# Mutating a minibinder against HmoA

The target is the heme-degrading monooxygenase HmoA from Actinomycetes.

Target sequence: MTFRVMLRMLIHPGMEQGFERTWHEVGEAVTGHPANLGQWLARSLDEEGVYYIVSDWIDEPRFREFEHSARHLEHRTRLHPYRSSASMTTMRVVYELPGSGSR

Starting binder sequence: SEIARRYGRRFEELKRQVEAARGDPRAFKAALDRLIRYYNEFEYEIDREQARARAAGRDDPEAAALMALLQYYAPYIVRVDRRYRRLYE

Predicted structure:
Amino acid sequence: MTFRVMLRMLIHPGMEQGFERTWHEVGEAVTGHPANLGQWLARSLDEEGVYYIVSDWIDEPRFREFEHSARHLEHRTRLHPYRSSASMTTMRVVYELPGSGSR
Amino acid sequence: SEIARRYGRRFEELKRQVEAARGDPRAFKAALDRLIRYYNEFEYEIDREQARARAAGRDDPEAAALMALLQYYAPYIVRVDRRYRRLYE
Repeated sequence: MTFRVMLRMLIHPGMEQGFERTWHEVGEAVTGHPANLGQWLARSLDEEGVYYIVSDWIDEPRFREFEHSARHLEHRTRLHPYRSSASMTTMRVVYELPGSGSR
Repeated sequence: SEIARRYGRRFEELKRQVEAARGDPRAFKAALDRLIRYYNEFEYEIDREQARARAAGRDDPEAAALMALLQYYAPYIVRVDRRYRRLYE
């Protein structure tokens, strides 16, 4: 089952655009991993300055291998200056239904 | 602060273990993996502390000092990992 990681980050006021650019520039560190299925950055429309990063992985062990790598550590340090807080939620995708809009 | 000094002392100990394992690829990789795991645990603790302080409406200058400690050790870890890969992979 797909293992999903969701990061919630509060970005310092005025640093939002720089964060978005940097995230996009350094994203290959995550998507380049052979077990990564994709990664998304979304801006919250409900909470000022809040962003969500969602990443999907083949399984939890492969994510934990990446999580404990120096490459992940390097990636995270590029994002540290932009955020004032972060939290991680993990989950397994139980069902997936294709939407009509994806065709 | 005492928390920052404790984490710093442990980081220095783990760094010494990496250096002591030079010339032994298996021991070197194991020591590096321990250092990276500790870095991650430390960062997650900072994140939890920052979240608690923000929820309570408080400043947290300790979290800033701890984040600076992460920034101090990250280049060493990246450099050592690159050296390991160049020599043994």

All structures and outcomes described here are computational predictions, and none has been tested by experiment.

## Round 1: I77Y/D81A

In this binder, I77Y/D81A is predicted to reduce binding sharply. Both positions lie on binder helix 3, where I77 rests against target L73 and D81 against target A70. The mutant cannot be placed on the target with confidence, so there are no new contacts to compare.

Tyrosine may be too bulky for the space beside target L73, while alanine removes a charge and shortens the reach toward target A70. Either could be responsible. The starting sequence remains the working design.

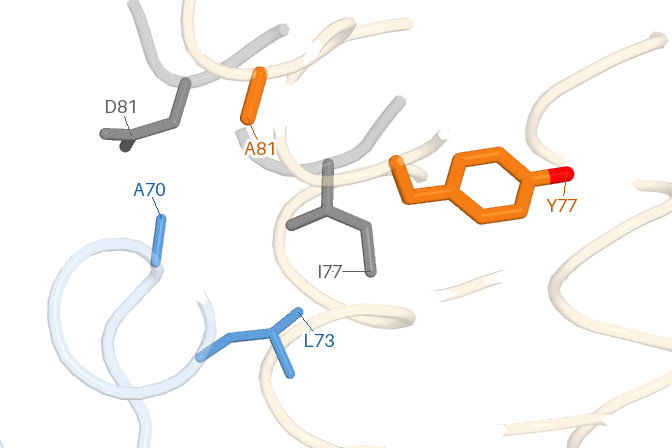
Binder mutations I77Y/D81A with target A70 and L73, showing old side chains in gray, new ones in orange and target residues in blue. Throughout, dashed lines are the polar contacts of just the one model drawn; the discussion ignores those that don't recur across predictions.

## Round 2: A53L

In the predictions, A53L appears to be neutral. Position 53 is on binder helix 2, and neither alanine nor leucine makes a lasting contact with the target. The neighboring binder residue R54 loses its contact with target L10, at no evident cost. The added hydrophobic surface presumably finds nothing on the target to bury itself against. The working design is unchanged.

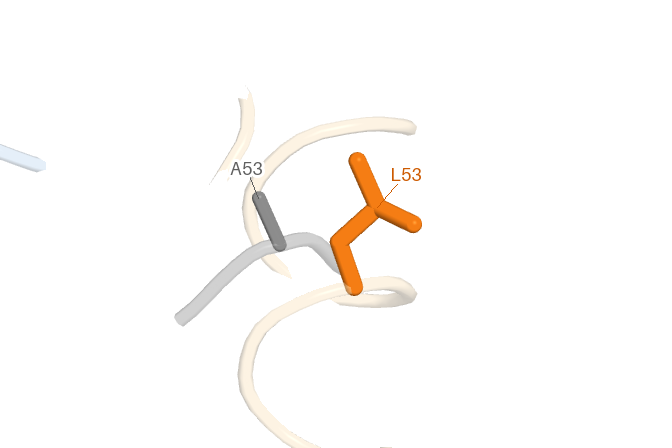
Binder mutation A53L, with no target residue near enough to draw.

## Round 3: A53L/V78L

It would seem that A53L/V78L leaves predicted affinity for the target higher. Binder L53 again has no steady partner. On binder helix 3, V78 touches only target E74, whereas L78 reaches target L73 as well.

Because A53L alone is neutral, V78L is the likelier source of the gain, though it is not tried by itself. Leucine extends farther than valine, which plausibly lets it meet the hydrophobic side chain of target L73. Both mutations enter the working design.

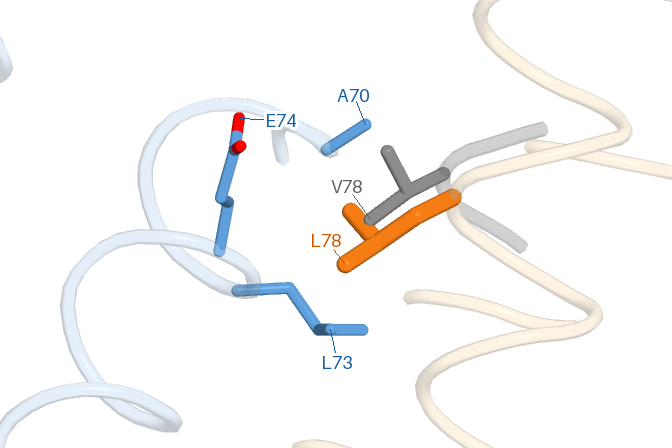
Binder mutation V78L with target A70, L73 and E74.

## Round 4: Y39A

With Y39A, the binder is expected to bind more tightly. This helix 2 position lies against target L73 whether it holds tyrosine or alanine. The gains appear next door, where binder N40 adds contact with target H68 and hydrogen bonds to target H72 and the backbone of target S69. Meanwhile, binder I36, D47 and L78 lose contact with target H68, A86 and L73, respectively.

One reading is that removing the large ring lets helix 2 settle where its polar groups pair better with the target. Y39A is carried forward.

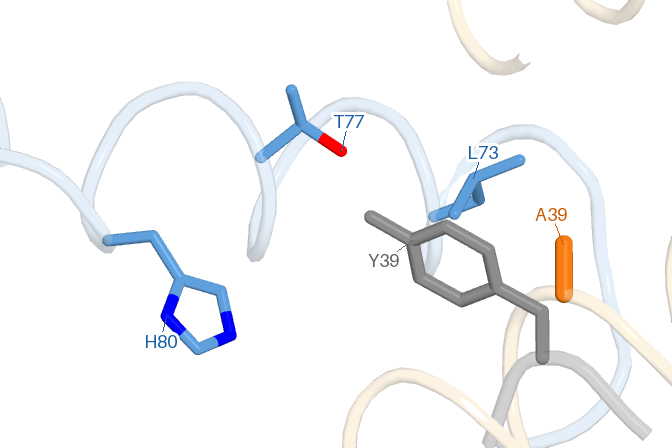
Binder mutation Y39A with target L73, T77 and H80.

## Round 5: Q17E

Q17E leaves computed binding to the target essentially unchanged. The mutation replaces an amide with a negatively charged group of similar size on binder helix 1. Neither side chain engages the target, which fits the neutral result. The working design keeps Q17.

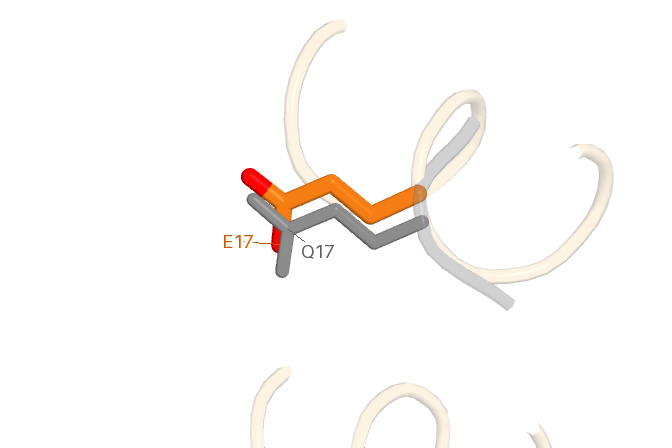
Binder mutation Q17E, with no target residue close enough to show.

## Round 6: E43F/I77L

In this binder, E43F/I77L reduces predicted binding. On binder helix 2, E43 forms salt bridges with target R76 and R83 and a hydrogen bond with target H80. Phenylalanine lies against target R76, T77 and H80 but can make none of those polar bonds. On helix 3, binder I77 sits against target L73, while L77 only grazes target A70 and L73. Binder N40 also changes hydrogen-bond partners.

Losing an acid beside the target's arginines is a plausible cost, but this round cannot separate it from the looser packing at binder position 77. Neither mutation is kept.

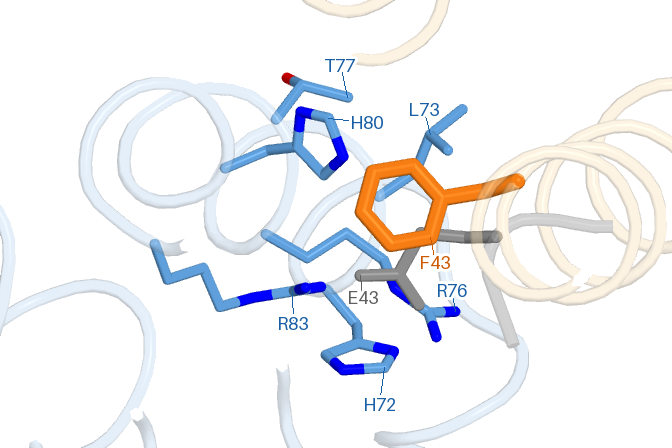
Binder mutation E43F with target H72, L73, R76, T77, H80 and R83.

## Round 7: E41K/Y44K

As modelled, E41K/Y44K appears to compromise binding. Both sites are on binder helix 2. E41 only brushes target H68, but Y44 hydrogen-bonds to target E67 and lies against target E67, R76 and M88. Neither lysine holds a steady contact, and binder I36 and R37 lose their packing against target S69 and H68, respectively.

One might expect a lysine to pair with target E67, yet no such salt bridge appears. Loss of the tyrosine's contacts is the more obvious explanation, although the charge reversal at binder position 41 may contribute. The working design stays as it is.

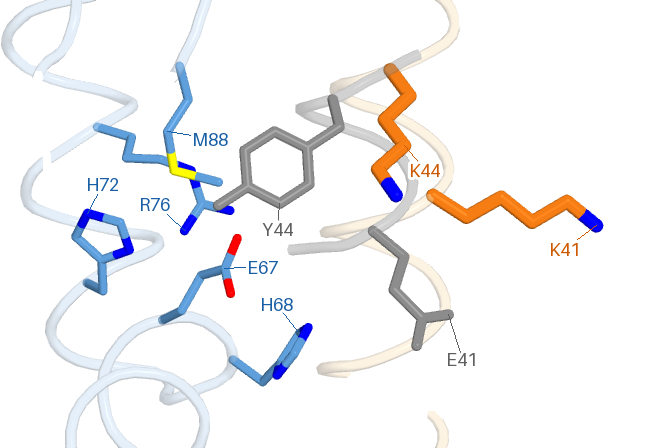
Binder mutations E41K/Y44K with target E67, H68, H72, R76 and M88.

## Round 8: P61A/R79E

It would seem that P61A/R79E leaves computed affinity higher. Both positions belong to binder helix 3, and neither has a stable target contact before or after. Elsewhere, binder Y44 gains a hydrogen bond to target H72.

Direct contacts at the mutated sites do not explain the result. Replacing proline could steady the helix, and exchanging arginine for glutamate makes the binder more negative, but both explanations are conjecture. The mutations join the working design together.

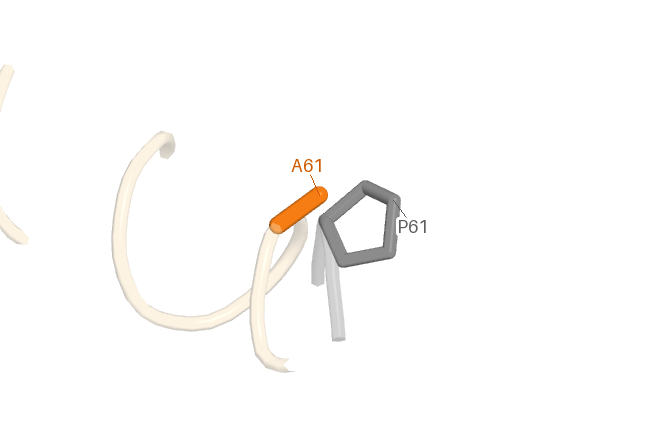
Binder mutation P61A, with no target residue within drawing distance.

## Round 9: I46L/L70R

With I46L/L70R, the binder is expected to bind less tightly. Target H80 is contacted by both I46 on binder helix 2 and L70 on binder helix 3, and L70 also meets target T77. Afterward, L46 scarcely reaches target H80, and R70 keeps that histidine but loses target T77. The hydrogen bonds from binder E43 to target H80 and from binder Y44 to target H72 also disappear.

Arginine brings a positive charge toward a surface that already carries target R76, which may be unfavorable. The altered branching at binder position 46 could matter too. Both mutations are dropped.

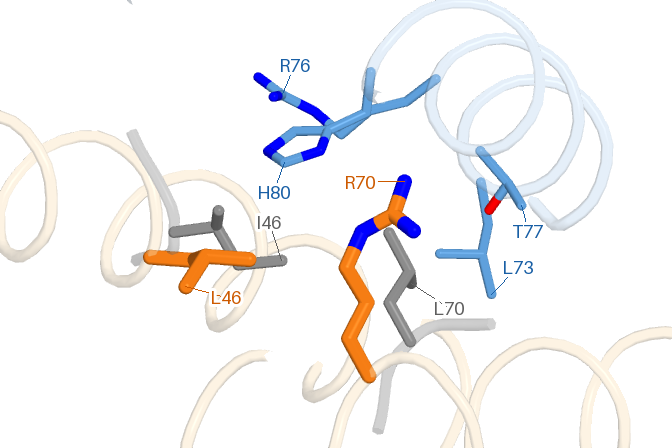
Binder mutations I46L/L70R with target L73, R76, T77 and H80.

## Round 10: L87R

L87R leaves predicted binding to the target about the same. This position is near the end of binder helix 3, and neither residue makes a persistent target contact. Even a switch from hydrophobic to charged seems to be tolerated here, probably because the site lies outside the interface. The working design retains L87.

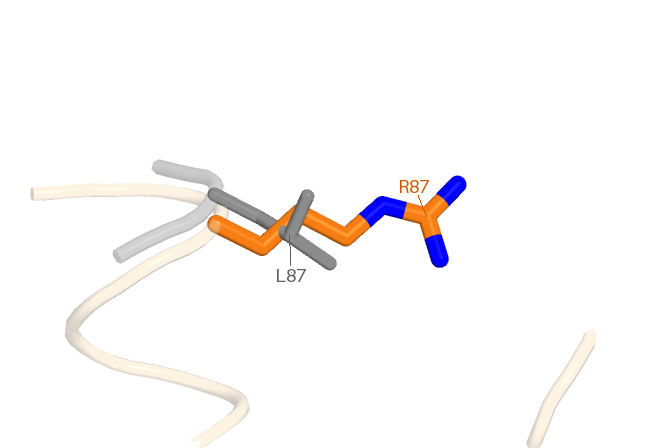
Binder mutation L87R, with no target residue near enough to appear.

## Round 11: I36Q

In this binder, I36Q greatly reduces modelled binding. On helix 2, binder I36 fits against target S69 and A70, and glutamine retains only the A70 contact. Binder R37 loses its hydrogen bond to target H68, and binder N40 loses its hydrogen bond to the backbone of target L73 and its packing with target H72.

New contacts farther along the helix, from binder D47 to target A86 and binder Q50 to the backbone of target S84, do not compensate. A compact hydrophobic side chain at binder position 36 may seat this end of the helix so that its neighbors can bond. I36 stays in the working design.

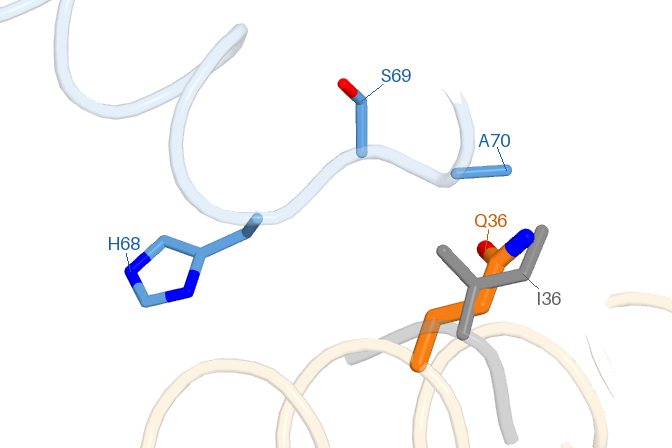
Binder mutation I36Q with target H68, S69 and A70.

## Round 12: L70K

According to the predictions, L70K appears to compromise binding. Leucine at this helix 3 position lies against target T77 and H80. Lysine keeps the T77 contact and trades the packing with H80 for a hydrogen bond. Binder Q50 gains a hydrogen bond to target R83, but binder Y44 loses its contacts with target H72 and R76.

As with arginine in round 9, a long, positive side chain here accompanies a poorer fit for binder Y44. This suggests that the site prefers an uncharged, hydrophobic residue, even when the alternative offers a hydrogen bond. L70K is not kept.

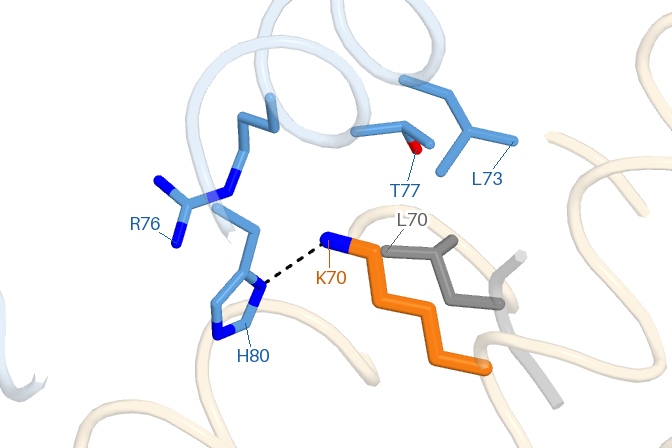
Binder mutation L70K with target L73, R76, T77 and H80.

## Round 13: Y44F

It would seem that Y44F leaves predicted affinity lower. Binder Y44, on helix 2, hydrogen-bonds to target E67 and H72 and rests against both, along with target R76. Phenylalanine makes no hydrogen bonds and contacts target E67 and M88. Binder E43 also loses its hydrogen bond to target H80.

The two side chains differ only by a hydroxyl, which probably both bonds to the target and positions the ring. Together with the lysine of round 7, this points to a need for ring and hydroxyl alike. The working design keeps Y44.

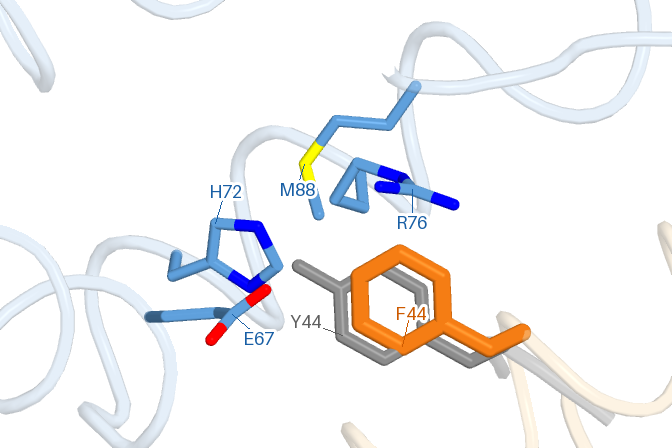
Binder mutation Y44F with target E67, H72, R76 and M88.

## Round 14: N40Y/I46V

With N40Y/I46V, the binder is expected to bind far less tightly. On helix 2, binder N40 hydrogen-bonds to target H72 and to the target backbone at E67, S69 and L73. Tyrosine replaces this network with a hydrogen bond to target E67 and packing against target E67, H68 and R76. Binder Y44 loses its hold on target E67, and binder E43 its hydrogen bond to target H80.

Asparagine's small amide can donate and accept hydrogen bonds close to a backbone, where a large ring probably cannot fit. Binder V46 still touches target H80, as I46 does, so N40Y is the stronger suspect, though it is not isolated. Neither mutation is carried forward.

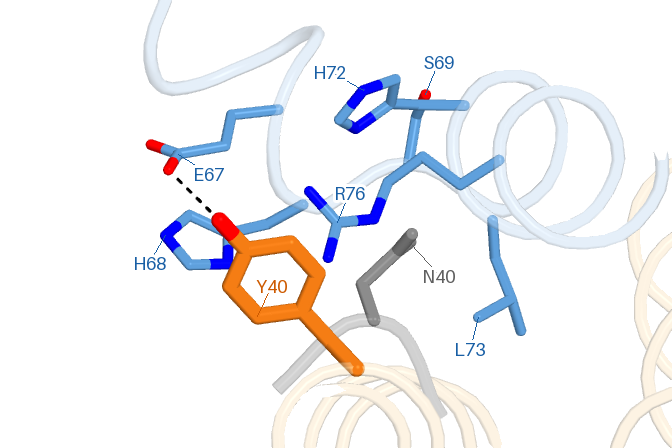
Binder mutation N40Y with target E67, H68, S69, H72, L73 and R76.

## Round 15: Y38H

Y38H strengthens predicted binding to the target. Neither residue at this helix 2 position contacts the target steadily. Elsewhere, binder Q50 gains a hydrogen bond to target H80 and binder M67 reaches target P81, while binder N40 and L70 lose contact with target H68 and H80, respectively.

The smaller ring may adjust how the binder's helices sit, but the contacts give no direct explanation. Y38H enters the working design.

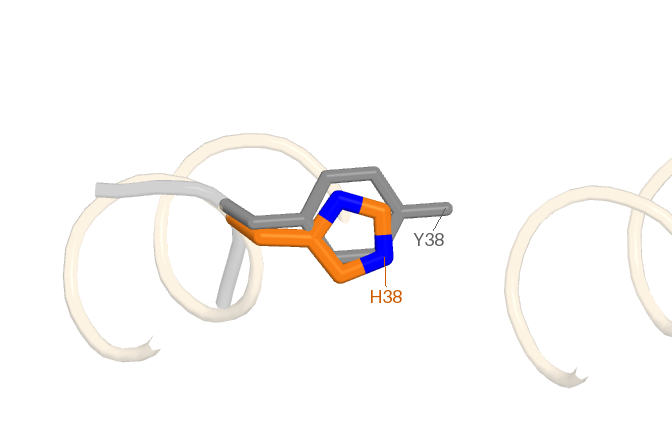
Binder mutation Y38H, with no target residue close enough to draw.

## Round 16: E43F/D47Y

In this binder, E43F/D47Y is predicted to reduce binding severely. E43 and D47 lie a turn apart on binder helix 2, and each forms salt bridges with target R76 and R83. F43 merely rests against target R76, while Y47 touches and hydrogen-bonds to target R83. Binder I46 and Q50 both lose contact with target H80.

Aromatic rings can lie against arginines, but here they seem a poor substitute for opposite charges. The working design keeps both acids.

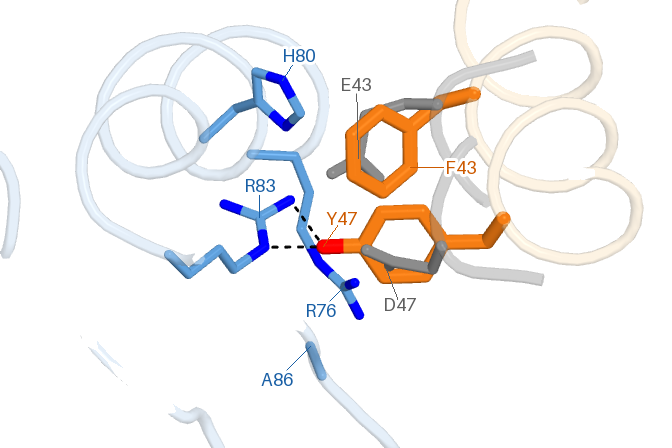
Binder mutations E43F/D47Y with target R76, H80, R83 and A86.

## Round 17: E43F

As computed, E43F alone appears to compromise binding greatly. The ring on binder helix 2 spreads across target L73, R76, T77 and H80, but glutamate's salt bridges to target R76 and R83 and its hydrogen bond to target H80 are gone. Binder Y44 loses its hydrogen bond to target H72, and binder I46 and Q50 again part from target H80.

This round isolates the mutation shared by rounds 6 and 16. All three fare worse, to differing degrees and in different backgrounds, suggesting that packing cannot replace the acid's polar bonds. E43F is not kept.

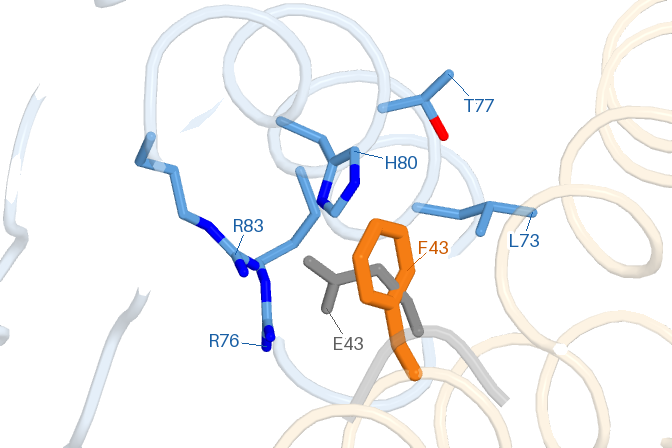
Binder mutation E43F with target L73, R76, T77, H80 and R83.

## The final design: Y38H/Y39A/A53L/P61A/V78L/R79E

The best design overall is the working design from round 15. Its interface is modelled with confidence, and it is predicted to bind far better than the starting binder.

Final binder sequence: SEIARRYGRRFEELKRQVEAARGDPRAFKAALDRLIRHANEFEYEIDREQARLRAAGRDDAEAAALMALLQYYAPYILEVDRRYRRLYE

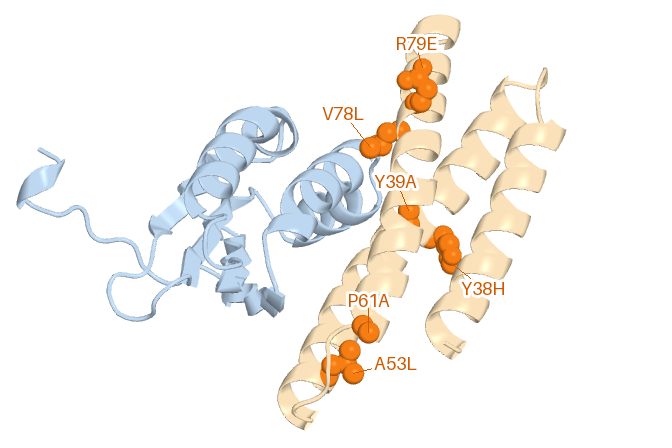
The whole final complex, with the target in pale blue, the binder in pale orange and side chains that differ from the start as orange spheres.

## What this target wants from a binder

The predictions favor an interface carried mainly by binder helix 2. Acids at binder positions 43 and 47 pair with target R76 and R83, with the clearest evidence for E43. Binder position 40 suits a small amide that bonds to target H72 and the nearby backbone, and position 44 suits tyrosine, whose hydroxyl reaches target E67 and H72. A hydrophobic isoleucine is favored at binder position 36, against target S69 and A70, and a small residue at position 39, beside target L73.

Binder helix 3 adds mostly hydrophobic support: M67 against target H80 and P81, L70 and A74 against target T77, and I77 and L78 against target L73. Changes outside the interface can help too, as Y38H and the pair P61A/R79E do, for reasons that remain uncertain.

The predictions argue against trading the acid at binder position 43 for a ring, removing the hydroxyl at 44, placing polar glutamine at 36 or adding positive charge at 70. Bulky aromatics at binder positions 40 and 77 also look unfavorable, though that evidence comes only from paired mutations.